# Reshaping a minibinder against Csm2

The target was the CRISPR system Cms protein Csm2 from Desulfobacterales: MNFWKDKEKGHVNAELFSKEAERMAEKLGNEGKNFKGKIDKNKSSQIRKFYDELVRLADEVRHAPERWPLIEPRVHMLVAKAAYASGRGLVSDGFRGFIQDGATSVSNPEELQIWKDYFESIIGFFKMKYPKD

The starting design was a 93-residue minibinder: QKKYELIDKEEFVFDDDDDDDDDDDDDDDEDEEEEAFRRIFIEELASTLQANGYFLRIFDENGKVILQSPEPNSKVNFNTKSKVLTVEIFRPQ

Predicted structure:
Amino acid sequence: MNFWKDKEKGHVNAELFSKEAERMAEKLGNEGKNFKGKIDKNKSSQIRKFYDELVRLADEVRHAPERWPLIEPRVHMLVAKAAYASGRGLVSDGFRGFIQDGATSVSNPEELQIWKDYFESIIGFFKMKYPKD
Amino acid sequence: QKKYELIDKEEFVFDDDDDDDDDDDDDDDEDEEEEAFRRIFIEELASTLQANGYFLRIFDENGKVILQSPEPNSKVNFNTKSKVLTVEIFRPQ
Repeated sequence: MNFWKDKEKGHVNAELFSKEAERMAEKLGNEGKNFKGKIDKNKSSQIRKFYDELVRLADEVRHAPERWPLIEPRVHMLVAKAAYASGRGLVSDGFRGFIQDGATSVSNPEELQIWKDYFESIIGFFKMKYPKD
Repeated sequence: QKKYELIDKEEFVFDDDDDDDDDDDDDDDEDEEEEAFRRIFIEELASTLQANGYFLRIFDENGKVILQSPEPNSKVNFNTKSKVLTVEIFRPQ
């Protein structure tokens, strides 16, 4: 997962919030559809559980960046939660991979905020395409 | 003796969403699958945290330690039928 256009200048990769988010939302929708074209995996309710936890962690570290070493393990726990949800058939392997890539790529509070915003953008595009899942 | 700092304690609850009350008596294969999924959770959690320099201790709902890493020869007999796990996360001092 590439958070930066220019890391040393603090320039965020803005494509995460548009082109990449739309591409991921489409991927998750295609992986989540059953034979009738209805979302069976990657329902908004399942994806939102991970997003809400990510928001909570991002808010905690935003208010107290010095707590990052205490918060980082909770970010890693999302990988196990995604693996469990994938095993139960609640989310696609592409979603599990998204969580794994994000959790292993984030190394500081700023990157956690960028990942949270990327995930929010993905949900926005997903809801636009599948408003009644 | 190596010292570890407890930095987090969290409870994980299995099966807290959508009780599919399927009353069929043919659920034996589902139980084995669910045990496998819970094992995946435990193994992935321990692997990911250990790879990032953290250690953990996992308790079942009765307070029994079912996994503790990074112990040498730490084969912990764990009961994946537990609906609640308590996870303690440590880092070396």

The site lay on the target's helical surface. Its nonpolar middle included Pro73, Met77, Ala80 and Ala83, with Glu72, Arg74 and His76 toward one end and Lys81, Tyr84 and Arg88 toward the other. The binder covered it mainly with its first helix, first strand and neighboring loops.

All structures and binding changes described here were predicted by computer, not observed in experiments. Each round made one or more swaps in the incumbent, the best binder design so far.

## Round 1: phenylalanine in place of Leu49

Leu49, in the binder's first helix, rested against target Pro73. With phenylalanine there, the design matched the incumbent in silico and was not kept. The ring also reached target His76 and Met77, but binder Tyr54 lost its hydrogen bond to target Glu72, perhaps cancelling the gain.

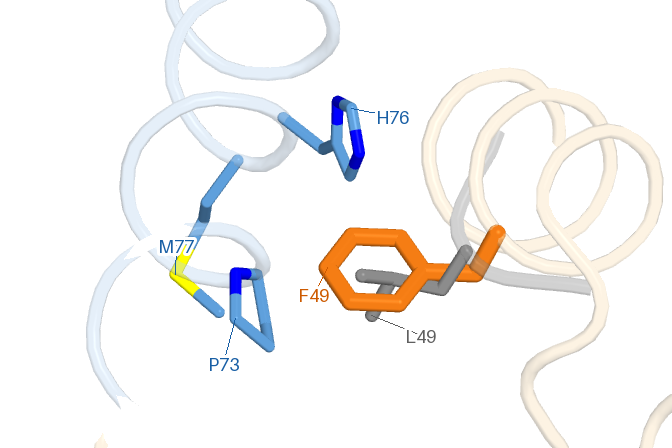
Phenylalanine (orange) in place of Leu49 (gray), with target Pro73, His76 and Met77 (blue). The close-ups each come from a single predicted structure, whose polar contacts are dashed; some don't hold up in repeat predictions, and the text doesn't count them.

## Round 2: lysine in place of Phe12

Phe12, on the binder's first strand, lay against target Lys81. The variant underperformed badly in silico, and no reliable binding arrangement emerged. Lysine probably removed useful packing while setting one positive charge beside another.

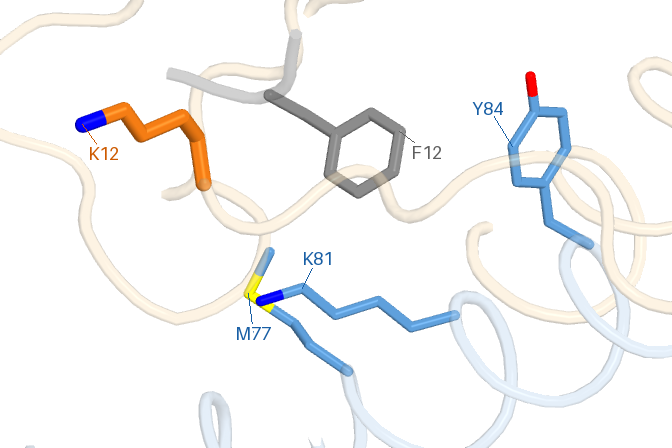
Lysine in place of Phe12, overlaid on the earlier pose, with target Met77, Lys81 and Tyr84.

## Round 3: leucine in place of Asp8, tryptophan in place of Glu34, aspartate in place of Phe37

The binder's strand residue Asp8 formed a salt bridge with target Arg74. In its helix, Glu34 hydrogen-bonded to target Tyr84 and paired with target Arg88, while Phe37 covered both and target Gly87.

The combination performed about level with the incumbent and was set aside. Leu8 touched target Arg74, Trp34 found no lasting partner, and Asp37 still met target Tyr84 and Arg88. A new hydrogen bond from binder Asp16 to target Tyr84 may have offset the losses.

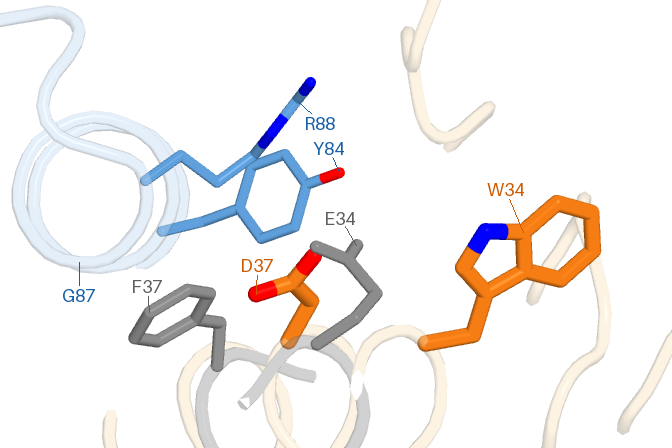
Aspartate in place of Phe37 and tryptophan in place of Glu34, with target Tyr84, Gly87 and Arg88.

## Round 4: valine in place of Ile40, methionine in place of Glu44, phenylalanine in place of Arg91

Binder helix residues Ile40 and Glu44 covered target Ala83 and Ala80, respectively, while Arg91, on the binder's fifth strand, grazed target Pro69. In silico, this design underperformed by a wide margin, with no dependable placement. The fit over the small alanines may have suffered, though no single swap could be blamed.

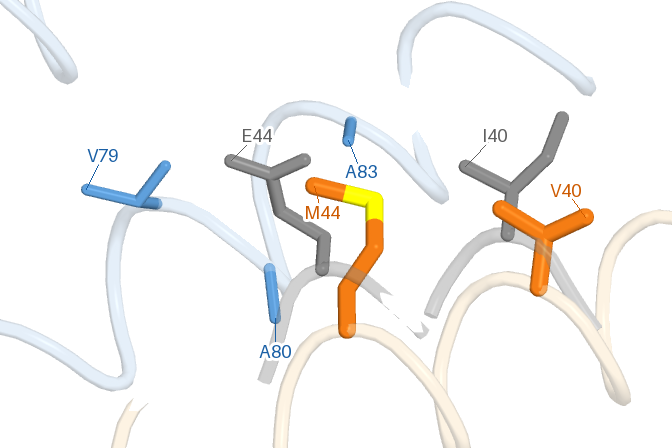
Methionine in place of Glu44 and valine in place of Ile40, with target Val79, Ala80 and Ala83.

## Round 5: tyrosine in place of Phe41, aspartate in place of Glu44, leucine in place of Asn52

Along the binder's helix, Phe41 nestled against target Ala80, Lys81 and Tyr84, Glu44 met target Ala80, and Asn52 met target His76. The trio heavily underperformed in silico, leaving the complex uncertain. Burying a hydroxyl or shortening the side chain at 44 could have been costly, but the effects were not separated.

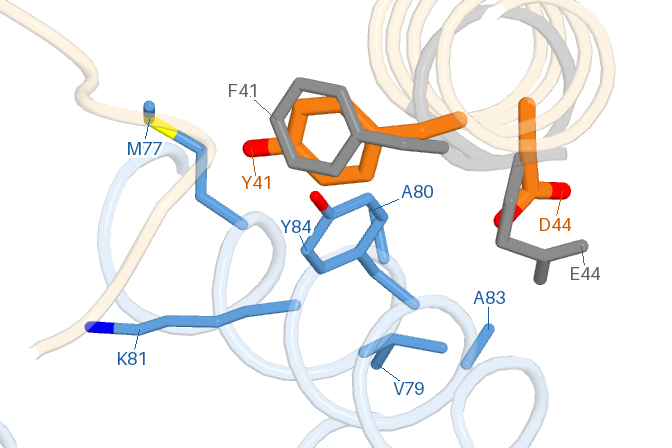
Tyrosine in place of Phe41 and aspartate in place of Glu44, near target Ala80, Lys81 and Tyr84.

## Round 6: aspartate in place of Glu10, arginine in place of Phe14, tyrosine in place of Leu49

On the binder, strand residue Glu10 sat near the like-charged target Glu53, loop residue Phe14 leaned on target Tyr84, and Leu49 touched target Pro73. The result greatly underperformed in silico and could not be positioned reliably. Lost aromatic packing at 14 was one possible cause.

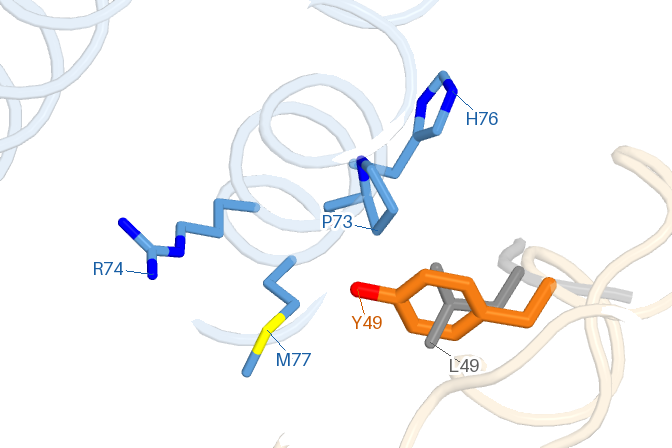
Tyrosine in place of Leu49, overlaid on the earlier pose, with target Pro73, Arg74, His76 and Met77.

## Round 7: glutamate in place of Phe37

Binder Phe37 spanned target Tyr84, Gly87 and Arg88. Glutamate underperformed in silico and gave no convincing complex. Charge alone seemed an incomplete explanation, since the shorter aspartate had been tolerated in round 3, albeit with nearby Glu34 also replaced.

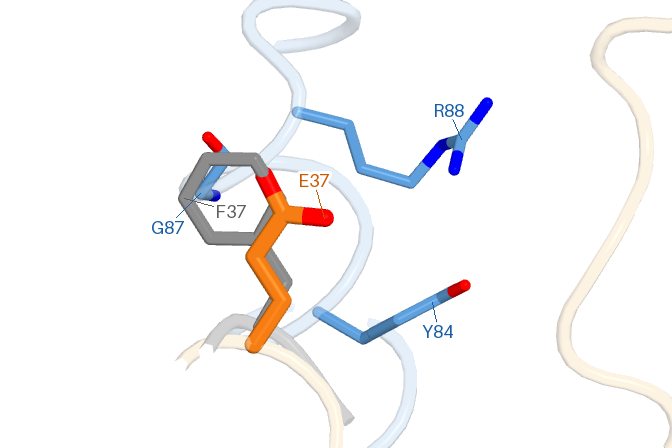
Glutamate in place of Phe37, with target Tyr84, Gly87 and Arg88.

## Round 8: valine in place of Ile89

Ile89 reached from the binder's fifth strand to target Pro73 and Met77. The valine design outperformed the incumbent in silico and replaced it. Valine kept these contacts, while binder Glu44 gained target Ala83 and binder Thr48 gained target Val79. The smaller side chain may have let the helix settle closer in this sequence.

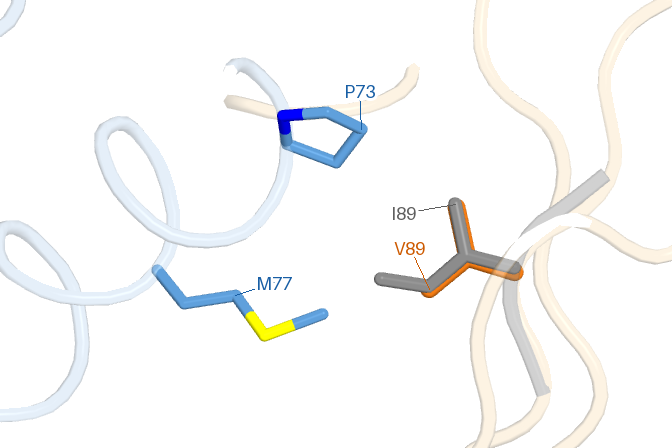
Valine in place of Ile89, with target Pro73 and Met77.

## Round 9: lysine in place of Arg38, tyrosine in place of Leu49, tryptophan in place of Tyr54

In the binder's helix, Arg38 skimmed target Tyr84, and Leu49 now touched target Pro73 and Met77. Its loop residue Tyr54 hydrogen-bonded to target Glu72 and rested on target Pro73.

Together the swaps underperformed in silico. Lys38 stayed peripheral, Tyr49 hydrogen-bonded to the backbone of target Pro73, and both new rings reached target His76. However, the hydrogen bond to target Glu72 disappeared, as did binder Glu34's salt bridge and packing by binder Thr48 and Asn52. The added bulk may have displaced the helix.

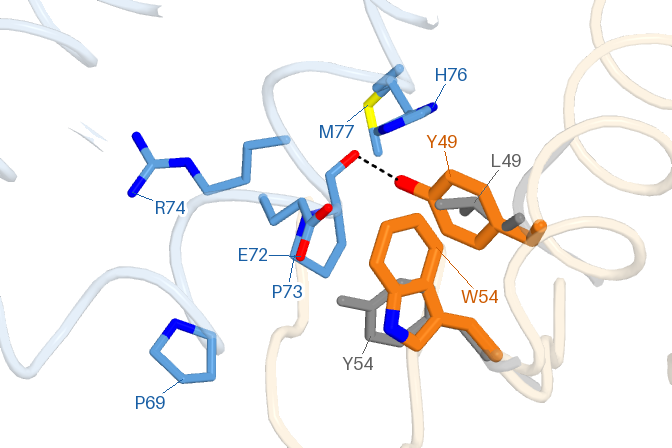
Tyrosine in place of Leu49 and tryptophan in place of Tyr54, near target Glu72, Pro73 and His76.

## Round 10: alanine in place of Phe12 and of Asp20

Binder Phe12 contacted target Lys81, while binder loop residue Asp20 brushed target Lys43 and Ser45. The pair underperformed severely in silico, with no trustworthy pose. Alongside round 2, this suggested that the ring at 12 mattered, although Asp20's share remained unknown.

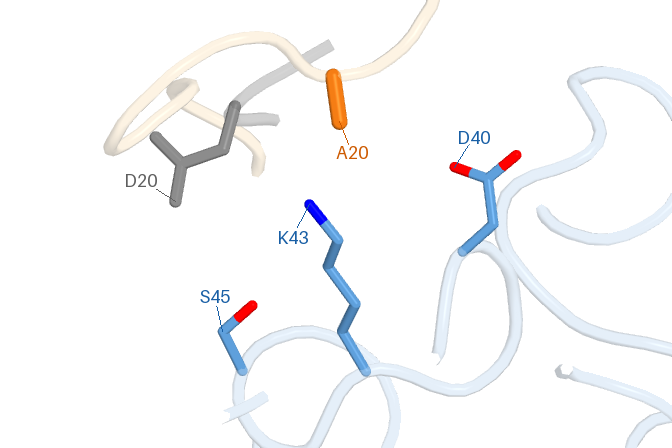
Alanine in place of Asp20, overlaid on the earlier pose, with target Asp40, Lys43 and Ser45.

## Round 11: serine in place of Phe37

The ring of binder Phe37 lay across target Tyr84, Gly87 and Arg88. Serine roughly tied in silico, so the incumbent stayed. It kept those neighbors and hydrogen-bonded to the backbone of target Gly87, possibly compensating for its smaller surface.

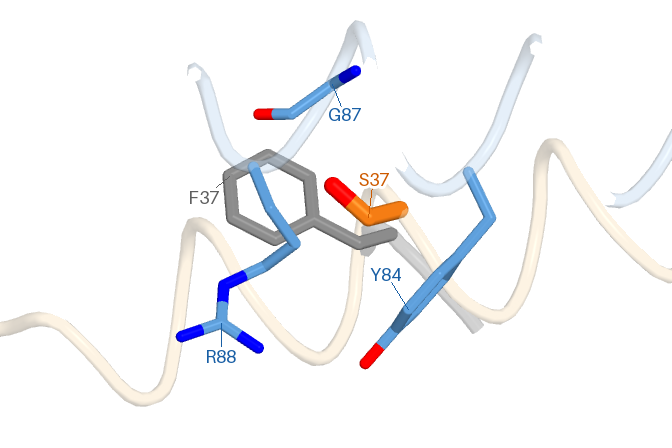
Serine in place of Phe37, with target Tyr84, Gly87 and Arg88.

## Round 12: phenylalanine in place of Arg91

Binder Arg91 made only glancing contact with target Pro69. The swap underperformed in silico. Phenylalanine found no stable partner, and binder Leu49 lost touch with target Met77, suggesting an indirect effect on packing.

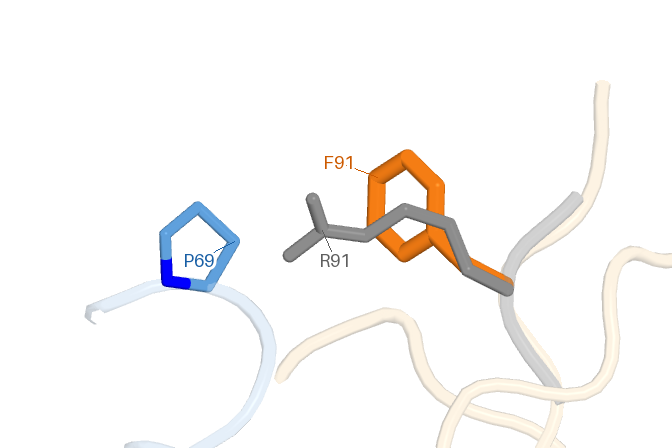
Phenylalanine in place of Arg91, with target Pro69.

## Round 13: tryptophan in place of Leu45, methionine in place of Arg91

Binder helix residue Leu45 sat against target Met77 and Ala80, while binder Arg91 skirted target Pro69. This variant underperformed drastically in silico and lacked a credible docked position. Tryptophan was plausibly too large for the center of the interface, though losing Arg91 may have contributed.

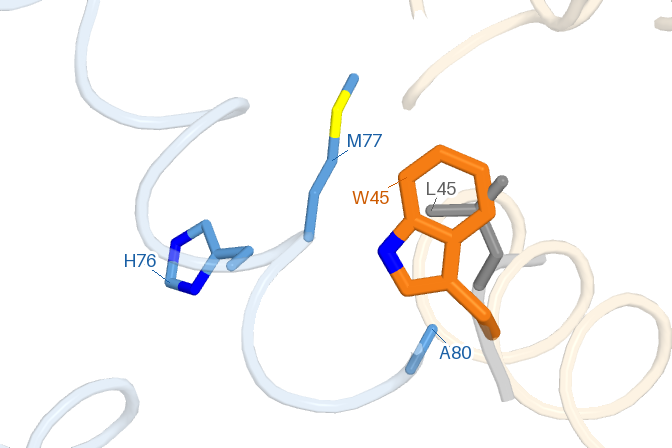
Tryptophan in place of Leu45, overlaid on the earlier pose, with target His76, Met77 and Ala80.

## Round 14: threonine in place of Asp8 and of Ser69

Binder Asp8 held a salt bridge with target Arg74; Ser69, on the binder's third strand, had no persistent target contact. The design outperformed in silico and became the incumbent. Thr8 only grazed the target and Thr69 remained unengaged. Binder Glu10 now leaned on target Arg74, while binder Leu49 lost target Met77. These contacts did not clearly explain the gain.

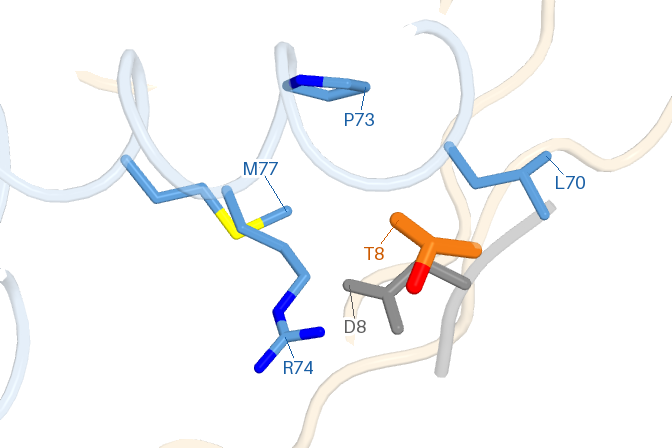
Threonine in place of Asp8, with target Leu70, Pro73, Arg74 and Met77.

## Round 15: asparagine in place of Asp20 and of Glu34, isoleucine in place of Val89

Binder Asp20 now hydrogen-bonded to target Ser45, binder Glu34 engaged target Tyr84 and Arg88, and binder Val89 touched only target Pro73.

The combination outperformed the incumbent in silico and was carried forward. Neither asparagine held a steady contact, but the restored Ile89 regained target Met77, and binder Asp15 and Asp16 formed hydrogen bonds with target Tyr84. Removing Glu34 may have freed that tyrosine for the loop, although no swap could be credited alone.

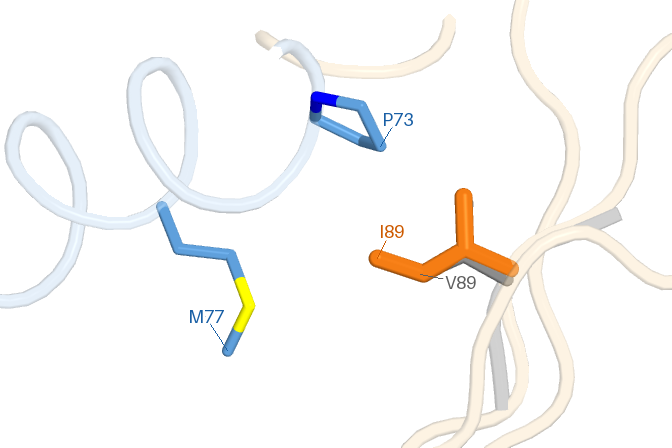
Isoleucine in place of Val89, with target Pro73 and Met77.

## Round 16: glutamine in place of Glu10, tyrosine in place of Phe37

Binder Glu10 lay against target Met77 and formed a salt bridge with target Arg74; binder Phe37 still covered target Tyr84, Gly87 and Arg88. Performance in silico was essentially unchanged, and the incumbent stood. Both replacements preserved the packing, so the lost salt bridge may have mattered little.

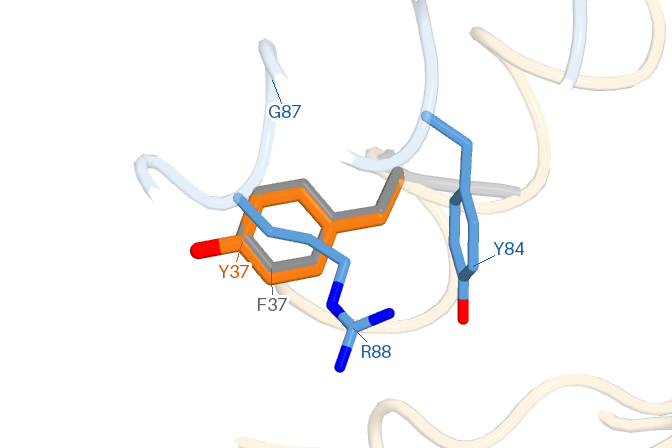
Tyrosine in place of Phe37, with target Tyr84, Gly87 and Arg88.

## The resulting design

The round 15 design was the best overall and far outperformed the start in silico, with a confidently predicted interface. It carried Thr8, Asn20, Asn34 and Thr69, with position 89 back at isoleucine.

Its sequence was: QKKYELITKEEFVFDDDDDNDDDDDDDDDEDEENEAFRRIFIEELASTLQANGYFLRIFDENGKVILQTPEPNSKVNFNTKSKVLTVEIFRPQ

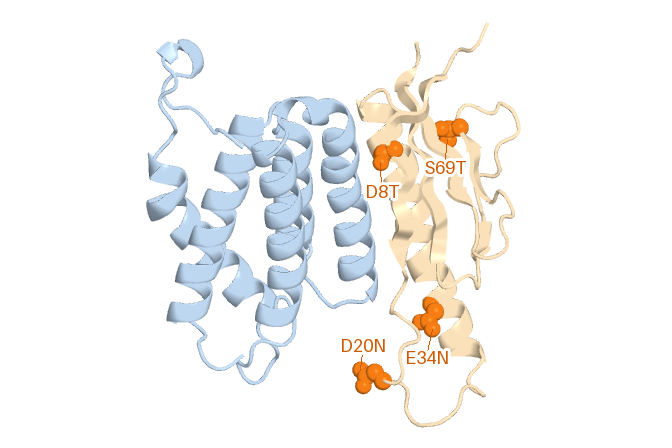
The final complex, with the target pale blue, the binder pale orange and side chains differing from the start as orange spheres.

## What Csm2 wanted from a binder

The predictions favored moderately sized aliphatic side chains over target Pro73, Met77 and Ala80: leucine at binder positions 45 and 49, and isoleucine or valine at 89, depending on context. Binder Ile40, Glu44, Thr48 and Asn52 extended the helix's footprint, and binder Tyr54 supplied a hydrogen bond to target Glu72.

Around target Lys81, Tyr84 and Arg88, they favored aromatic rings at binder positions 12, 14 and 41, supported by polar contacts from binder Asp15 and Asp16. Binder position 37 accepted serine or tyrosine, and the salt bridges from 8 and 34 appeared dispensable.

In the binder, the predictions argued against lysine at 12, glutamate at 37 and phenylalanine at 91. Tryptophan at 45 or 54, tyrosine at 41 or 49, and changes at 14 or 44 also looked unfavorable, but were tested only alongside other swaps.